Mutating a helical minibinder against a Thermogemmatispora phosphatase

The target was a protein-tyrosine-phosphatase from Thermogemmatispora. Its binding site spanned two helices and the loop between them, offering nonpolar side chains, exposed backbone and several acidic residues.

Target sequence: MAVVRGLYTVDLLKDQRLSIMGHPAGGALLEQAIKMLRSAGVDVLVSLLTGEEIEEIGLQREAQTCQEQGLRYFHFPIPDLQGPPLDGEIQDLLSELYELLCAGQHIAIHCRLGIGRSAMIAAGLLVRAGYSVPLAVGLLSSARGCFVPQTPTQLEWIEALERYYRQQGLPFLDDA

Starting 64-residue minibinder: QSPLEIAEELRELNQEMFREFVKEFIKEAKNGDSEENREEFRKKYRVFMEIKNILKELIEELKQ

Structure prediction before any mutation:
């Protein structure tokens, strides 16, 4: 039984490491799943699961297990098939993840399947890092091997985030 | 060949065409990117996604 079904690492244009994935195994298998992520070189784990999903899957101890094994953990619950408000707490998350990415940390972002919410937020991080939406989505889709994100609403969220950052004067790779 | 088998084959074909489309876009983007190429990507991506959703619904209907 695979405790981590897939860690899909994006082949970024810079020498940085970002992965998307489905949820790790919960319950009795959680410790083994986190150990596998550490062995694969993951430094930072981000969960986008809601409290209800955490209970259903058995991930109540995910934060504690990460702390015990030296894996930095963030929890940012997002309802499935939706995006968070652009001018809210997501900006604090993306800014902190961007600094970790620049510091050479390997960030893995998970939701339920690694196709919707995780791809949306990973694309958001790439946009924060100056990638255009097509390039961010293209790289993530290539890594995952399928359509990401899952819905037009999620894609629209990523596009809105790009506009938000361009209005703020954030430099983009394609401006060179 | 049943309608279900045909719909499933079309789903697989759409996924393969999408993977090839993305591969070519990334190759071109590494050699320089343009607003025209980015807009073409957005249009085609939405078409691939719409076809995927239509085929998903069709397959679900045919399994009933």
């Amino acid at each position: 039984m695979a405790v981590v079904r897939g860690l899909y690492t994006v082949d970024l244009l810079k020498d940085q490491r970002l992965s998307i994935m489905g949820h790790p195994a919960g319950g009795a298998l959680l410790e083994q799943a986190i150990k596998m992520l550490r062995s694969a070189g993951v430094d930072v784990l981000v969960s986008l699961l809601t409290g209800e999903e955490i209970e259903e899957i058995g991930l109540q101890r995910e934060a504690q297990t990460c702390q015990e094994q030296g894996l930095r953990y963030f929890h940012f619950p997002i309802p499935d098939l939706q995006g968070p408000p652009l001018d809210g707490e997501i900006q604090d998350l993306l800014s902190e993840l961007y600094e970790l990415l620049c510091a050479g940390q390997h960030i893995a972002i998970h939701c339920r399947l690694g196709i919707g919410r995780s791809a949306m937020i990973a694309a958001g991080l790439l946009v924060r890092a100056g990638y255009s939406v097509p390039l961010a989505v293209g790289l993530l889709s290539s890594a995952r091997g399928c359509f990401v994100p899952q819905t037009p609403t999620q894609l629209e969220w990523i596009e809105a985030l790009e506009r938000y950052y361009r209005q703020q004067g954030l430099p983009f790779l394609d401006d060179a | 060949q049943s309608p279900l088998e045909i719909a499933e084959e079309l789903r697989e074909l759409n996924q393969e065409m999408f993977r090839e489309f993305v591969k070519e876009f990334i190759k071109e983007a590494k050699n320089g990117d343009s607003e025209e190429n980015r807009e073409e990507f957005r249009k085609k991506y939405r078409v691939f996604m719409e076809i995927k959703n239509i085929l998903k619904e069709l397959i679900e209907e045919l399994k009933q």

All structures and outcomes here were computed rather than measured, so real binding may differ.

On the binder's first helix, Phe18 and Arg19 met the target loop around Gly145 to Phe147, while Val22, Phe25 and Ile26 lay along the target helix from Pro134 to Ser142. On its second helix, Phe41, Tyr45, Phe48 and Met49 supplied nonpolar contacts, and Arg38 and Arg46 paired with target Asp174 and Glu159. Each mutant was made from and compared with the baseline, the best design up to that point. Residues numbered above 64 always belong to the target.

F18T+K30S was predicted to be strongly deleterious. Binder Phe18 had rested against target Ser141, Cys146 and Phe147, and binder Lys30 had formed a salt bridge with target Asp11 and touched target Leu13. The mutant could not be placed reliably on the target. A small threonine probably could not cover the surface that an aromatic ring had, but either mutation may have been responsible.

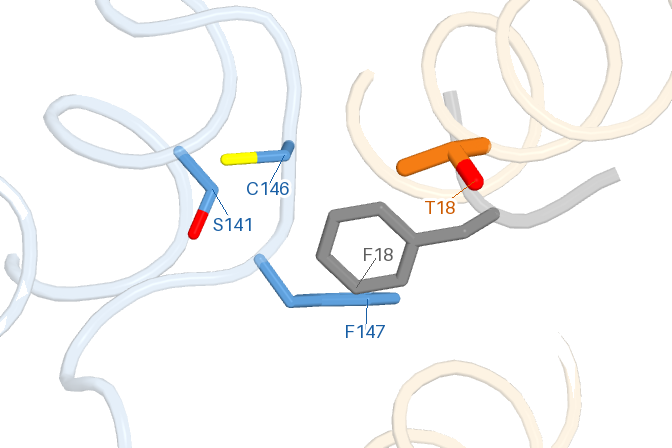
F18T is shown with the old side chain in gray, the new one in orange, and target Ser141, Cys146 and Phe147 in blue. Throughout, dashed lines are the polar contacts of just the one model drawn; the text counts only contacts that most of the models share.

V22N+E35K was expected to help greatly, and it became the baseline. Val22 had touched target Gly138, Ser141 and Ser142, whereas Asn22 sat against Gly138 and hydrogen-bonded to its backbone. Glycine leaves a helix backbone accessible, which may suit a short amide. Position 35, on the second helix, made no lasting contact before or after, and Tyr45 gained contact with target Phe147. Asn22 seemed the likelier cause, though it was not tested alone.

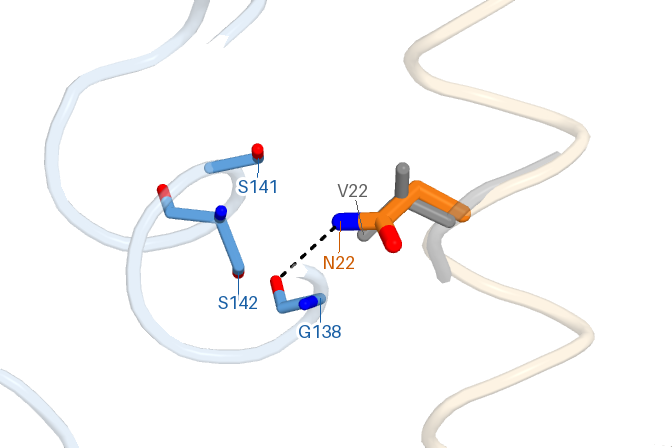
V22N is shown beside target Gly138, Ser141 and Ser142.

For R42W+R46V, on the second helix, the predicted effect was neutral, so the baseline stayed. Both arginines had formed salt bridges with target Glu159. Trp42 kept the contact with Pro134, spread onto Val133, Val137 and Leu155, and hydrogen-bonded to Glu159, while Val46 lost touch with the target. The added nonpolar contact may have offset the lost charge pairing.

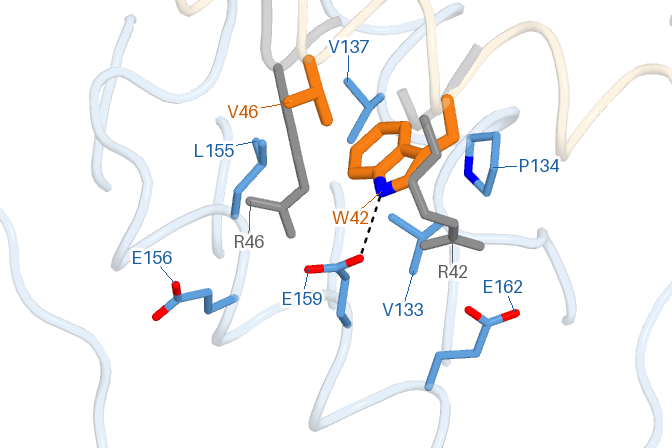
R42W+R46V is shown with target residues including Val133, Pro134, Leu155 and Glu159.

Y45F was predicted to be beneficial and was carried forward. The ring, midway along the second helix, still lay against target Val137, Phe147 and Leu155, but removing its hydroxyl ended a hydrogen bond to the Val148 backbone. A polar group must shed water to enter an interface, and in these nonpolar surroundings the bond may not have repaid that cost.

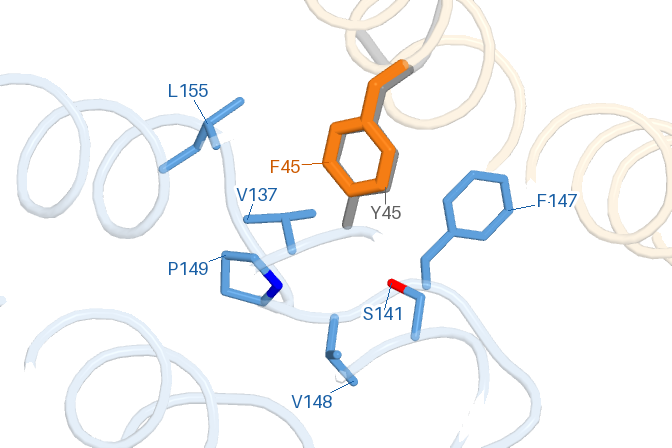
Y45F is shown among target Val137, Phe147, Val148 and Leu155.

I26L+K52N was expected to help, and both mutations joined the baseline. Leu26 touched target Gly138 and Leu139 just as isoleucine had, and Asn52 stayed against Phe147 without lysine's hydrogen bond to the Gln150 backbone. Elsewhere, binder Gln15 gained a hydrogen bond to the Phe147 backbone and Met49 reached Phe147 and Gln150, while Phe48 left Phe147 and Arg42 lost its salt bridge with Glu159. The binder may have settled better against the loop, but neither mutation could be credited separately.

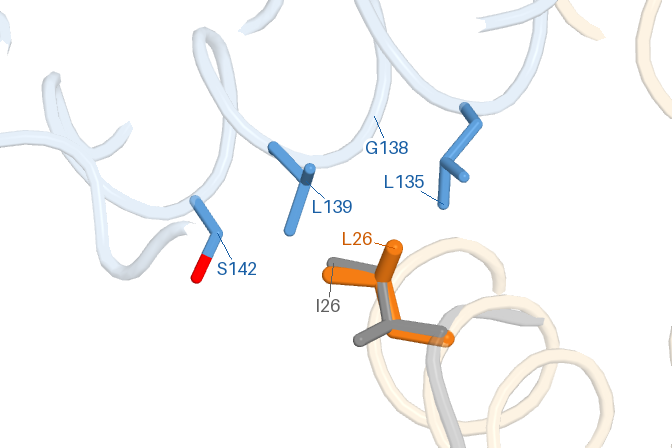
I26L is shown near target Leu135, Gly138, Leu139 and Ser142.

N31E+M49Y was expected to hurt and was not kept. Position 31 stayed clear of the target. Met49 had fitted among target Phe147, Gln150, Thr151, Pro152 and Leu155. Tyr49 hydrogen-bonded to the backbone of Pro149, Gln150 and Thr151 but left Leu155, and binder Gln15 lost its Cys146 contact and its bond to Phe147. The rigid ring may have disturbed a fit that flexible methionine allowed.

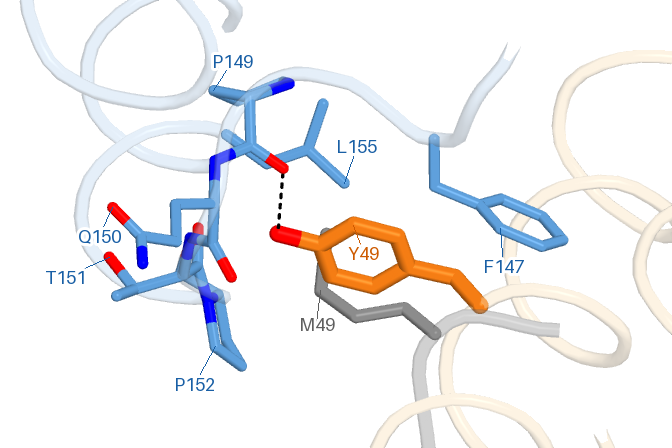
M49Y is shown with target Phe147, Pro149, Gln150, Thr151, Pro152 and Leu155.

A strongly deleterious effect was predicted for N22Y+R42E, and no dependable bound arrangement emerged. Asn22 had lain against target Gly138, where tyrosine may have been too bulky. Arg42 had paired with target Glu162 in this baseline, so a glutamate there would probably face repulsion. Either change, or both, could have caused the result.

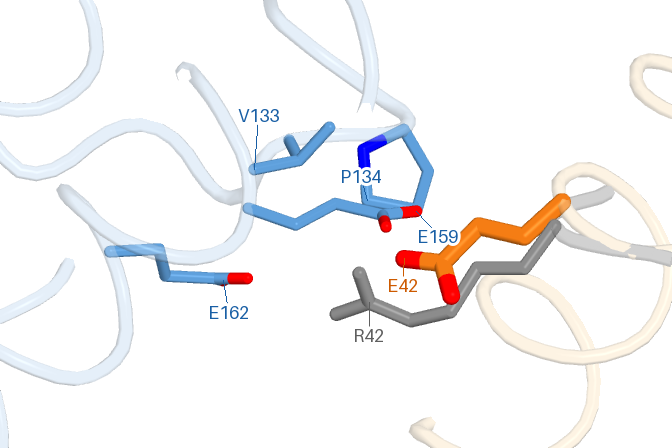
R42E is shown with the mutant laid onto the earlier design's pose, near target Val133, Pro134, Glu159 and Glu162.

R38L+M49Y was predicted to be deleterious. Leu38 still touched target Asp174 but lacked arginine's salt bridge to it and its contact with Pro134. Tyr49 hydrogen-bonded to the backbone of Pro149 and Thr151, and binder Gln15 again lost its Cys146 contact and Phe147 bond. Both mutations altered the interface, so the cost of removing Arg38 remained unclear.

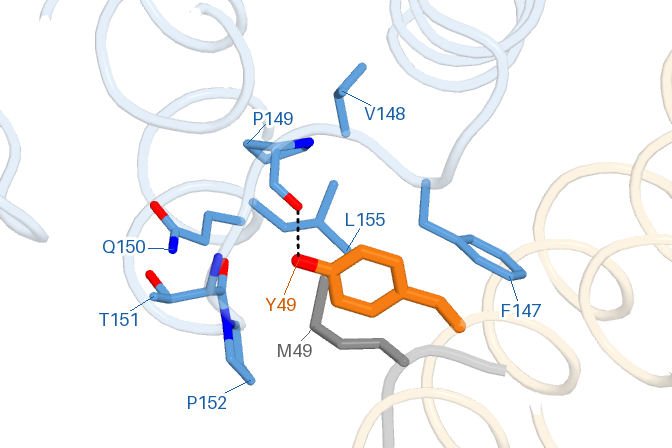
M49Y is shown along the target stretch from Phe147 to Pro152, with Leu155.

M49Y alone was expected to hurt greatly. Tyr49 again bonded to the target loop's backbone while Gln15 loosened its hold, and binder Arg19 also lost its hydrogen bond to Gly145. Tyrosine was therefore sufficient to do the damage despite its new hydrogen bonds, probably because its shape suited the loop less well than methionine's. The contacts did not clearly explain why it fared worse alone than in either pair.

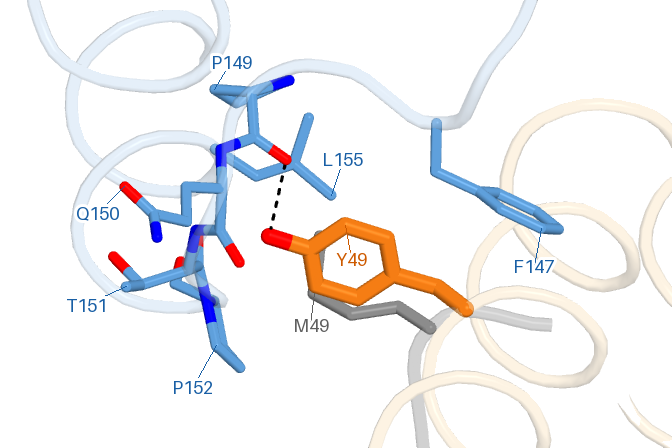
M49Y is shown beside target Phe147, Pro149, Gln150, Thr151 and Pro152.

R19L, on the first helix, was predicted to be neutral and was not adopted. Leucine replaced arginine's hydrogen bond to the target Gly145 backbone with simple contact. Binder Phe45 gained contact with Pro149, while binder Asp33 drew near the similarly charged Asp174. The hydrogen bond from position 19 appeared dispensable.

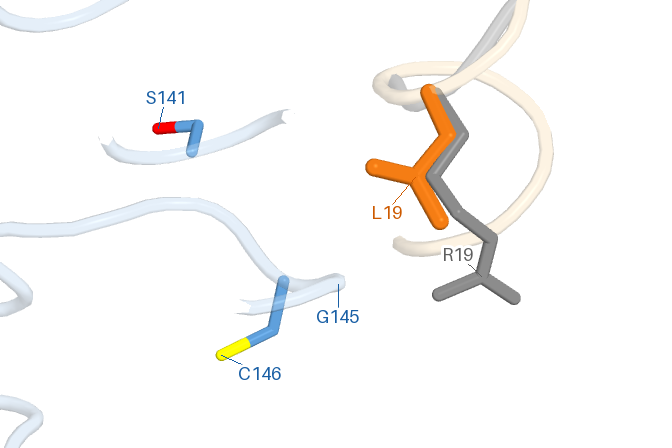
R19L is shown with target Ser141, Gly145 and Cys146.

R19K+N53G was expected neither to help nor to hurt. Lys19 preserved the bond to the target Gly145 backbone. Asn53, on the second helix, had only grazed Gln150 and Pro152, and glycine made no persistent contact. Glycine tends to destabilize helices, but no net penalty showed here.

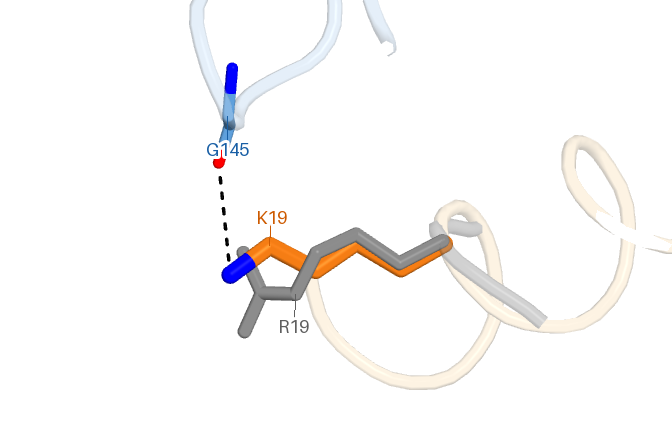
R19K is shown next to target Gly145.

The prediction for L26R+R42Y was strongly deleterious. Arg26 kept contact with target Leu139, formed a salt bridge with target Asp11 and hydrogen-bonded to Ser142, but it left Gly138. Tyr42 traded the Glu162 salt bridge for contact with Val133, Leu155 and Glu159, and binder Gln15, Phe25 and Phe41 lost interactions too. Since an aromatic residue at 42 had been tolerated earlier, the likelier problem was a long, charged side chain in leucine's nonpolar place.

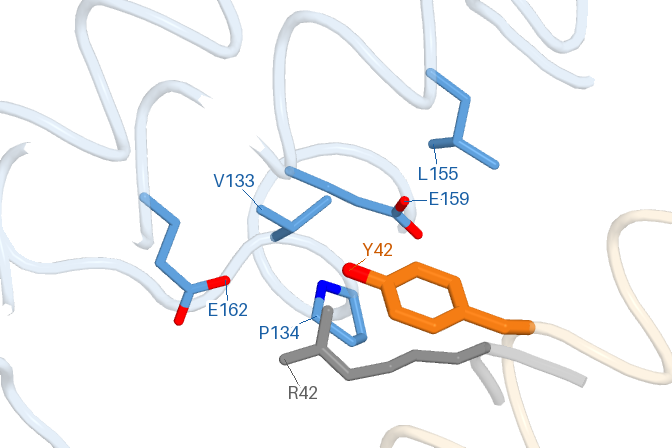
R42Y is shown among target Val133, Pro134, Leu155, Glu159 and Glu162.

Q15L+N22Q, both on the first helix, was expected to hurt badly. Leu15 still touched target Phe147 but could not bond to its backbone, and it lost Cys146. Gln22 kept the hydrogen bond to Gly138, though its longer side chain now lay against Ser141 and Ser142. Binder Phe45 and Met49 both lost contact with Phe147, suggesting a wider shift that either mutation might have started.

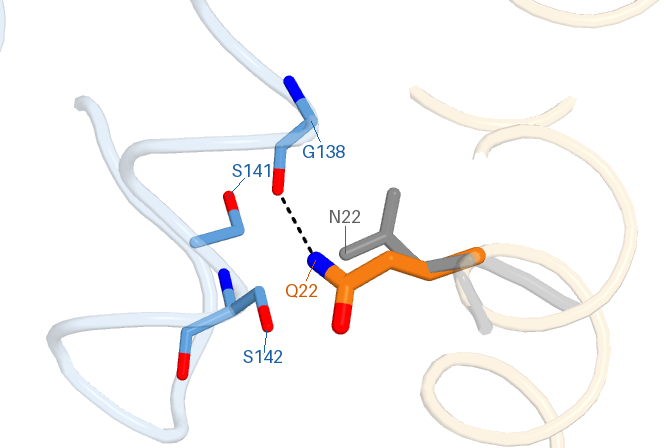
N22Q is shown with target Gly138, Ser141 and Ser142.

L26A was predicted to be strongly deleterious. Leucine had covered target Gly138 and Leu139, whereas alanine held no stable contact, and binder Met49 also lost Gln150. As a single mutation, this gave direct support to the idea that position 26 needed enough nonpolar bulk to reach the target helix.

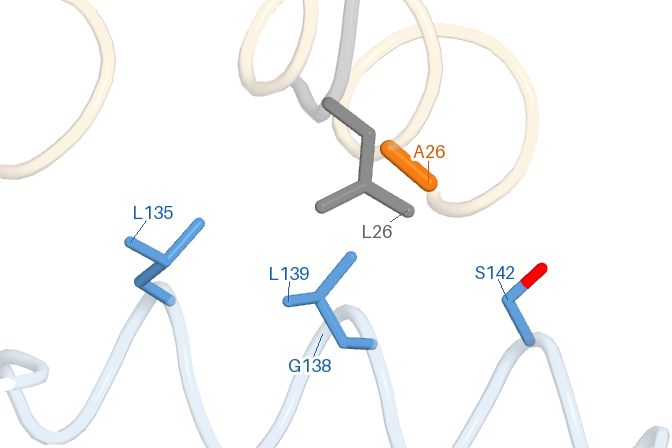
L26A is shown beside target Leu135, Gly138, Leu139 and Ser142.

F18V+N52H was expected to hurt severely, and its position on the target could not be modelled with confidence. Phe18 had lain against target Ser141 and Phe147, and Asn52 had also touched Phe147. The resemblance to the F18T mutant suggested that position 18 needed its large ring, although a second mutation was present each time.

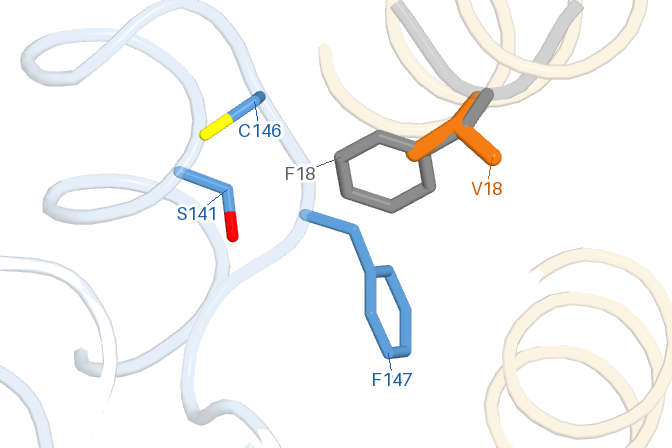
F18V is shown near target Ser141, Cys146 and Phe147.

With R19K+F41Y, no real change was predicted. Lys19 again kept the bond to target Gly145. On the second helix, Phe41 had touched Pro134, Val137 and Gly138, whereas Tyr41 retained only Pro134. Binder Phe25 lost Leu135, and Gln15 lost its hydrogen bond to Phe147. The contacts did not explain this tolerance, which cautioned against blaming earlier setbacks on the Gln15 bond alone.

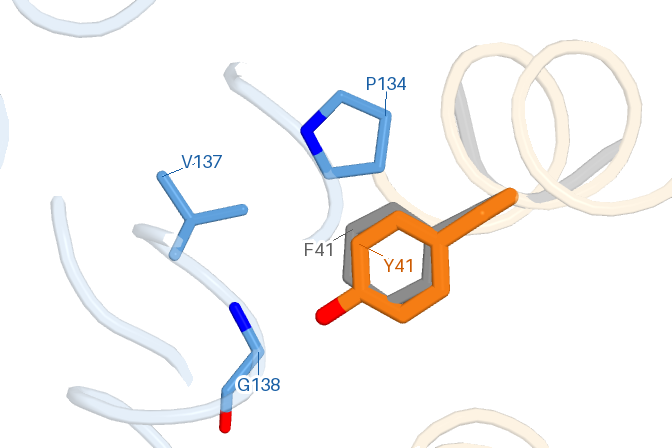
F41Y is shown with target Pro134, Val137 and Gly138.

R19L+N53Q was predicted to be neutral. Leu19 again rested on target Gly145 without a hydrogen bond, and Gln53 gave up asparagine's faint contact with Gln150 and Pro152. Binder Arg46 left Leu155 and gained a salt bridge with Glu156, while Asp33 again approached Asp174. Both mutated positions seemed permissive.

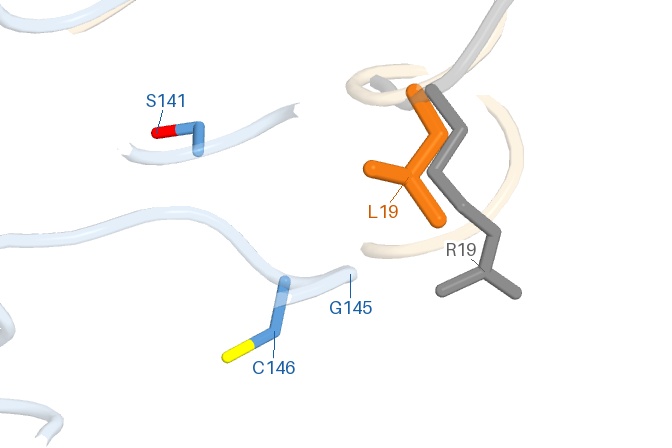
R19L is shown beside target Ser141, Gly145 and Cys146.

R42M+R46Y was expected to make little difference, leaving the baseline unchanged. The arginines' salt bridges with target Glu162 and Glu159 disappeared. Met42 instead lay across Val133, Pro134, Leu155 and Glu159, and Tyr46 met Pro152 and Leu155 while hydrogen-bonding to Glu159. As with R42W+R46V, broader contact apparently substituted for charge pairing without improving on it.

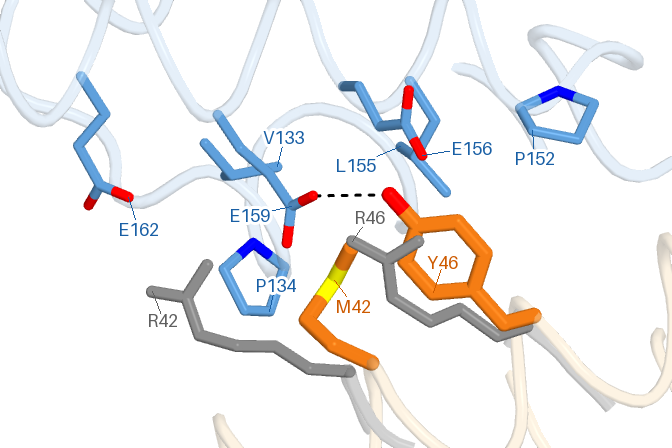
R42M+R46Y is shown with target residues including Pro134, Pro152, Leu155, Glu159 and Glu162.

The best design overall carried V22N+I26L+E35K+Y45F+K52N. It was predicted to be far better than the start, and its interface was modelled with confidence.

Final sequence: QSPLEIAEELRELNQEMFREFNKEFLKEAKNGDSKENREEFRKKFRVFMEINNILKELIEELKQ

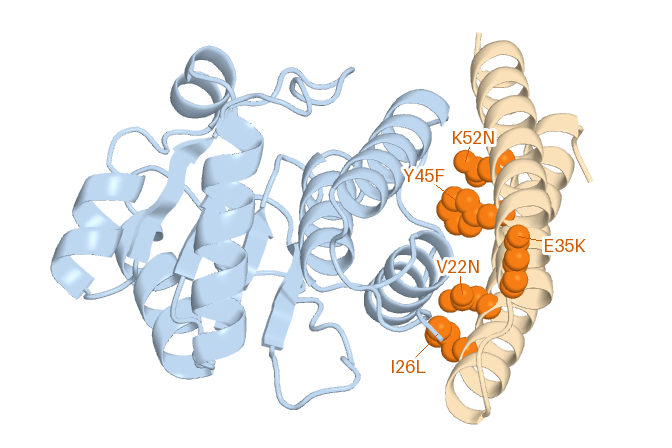
The whole final complex is shown with the target in pale blue, the binder in pale orange, and side chains that differ from the start as orange spheres.

Against this target, the predictions favored well-fitted nonpolar side chains at the center of the interface. The clearest evidence was for binder Leu26 over target Gly138 and Leu139, Phe45 without a hydroxyl among Val137, Phe147 and Leu155, and flexible Met49 against the loop. Paired mutations also pointed to a large aromatic residue at binder position 18 beside Phe147, a short amide at 22 bonding to the Gly138 backbone and, less certainly, glutamine at 15. Binder positions 19 and 53 tolerated change and 41 accepted tyrosine, while 42 and 46 could either pair arginines with the target's glutamates or trade them for broader contact.

The predictions disfavored alanine at 26 and tyrosine at 49. With the caution due to paired mutations, they also disfavored small residues at 18, larger ones at 22, arginine at 26 and a negative charge at 42. Extra hydrogen bonds were no guarantee of better predicted binding, and side-chain size and shape appeared to matter more.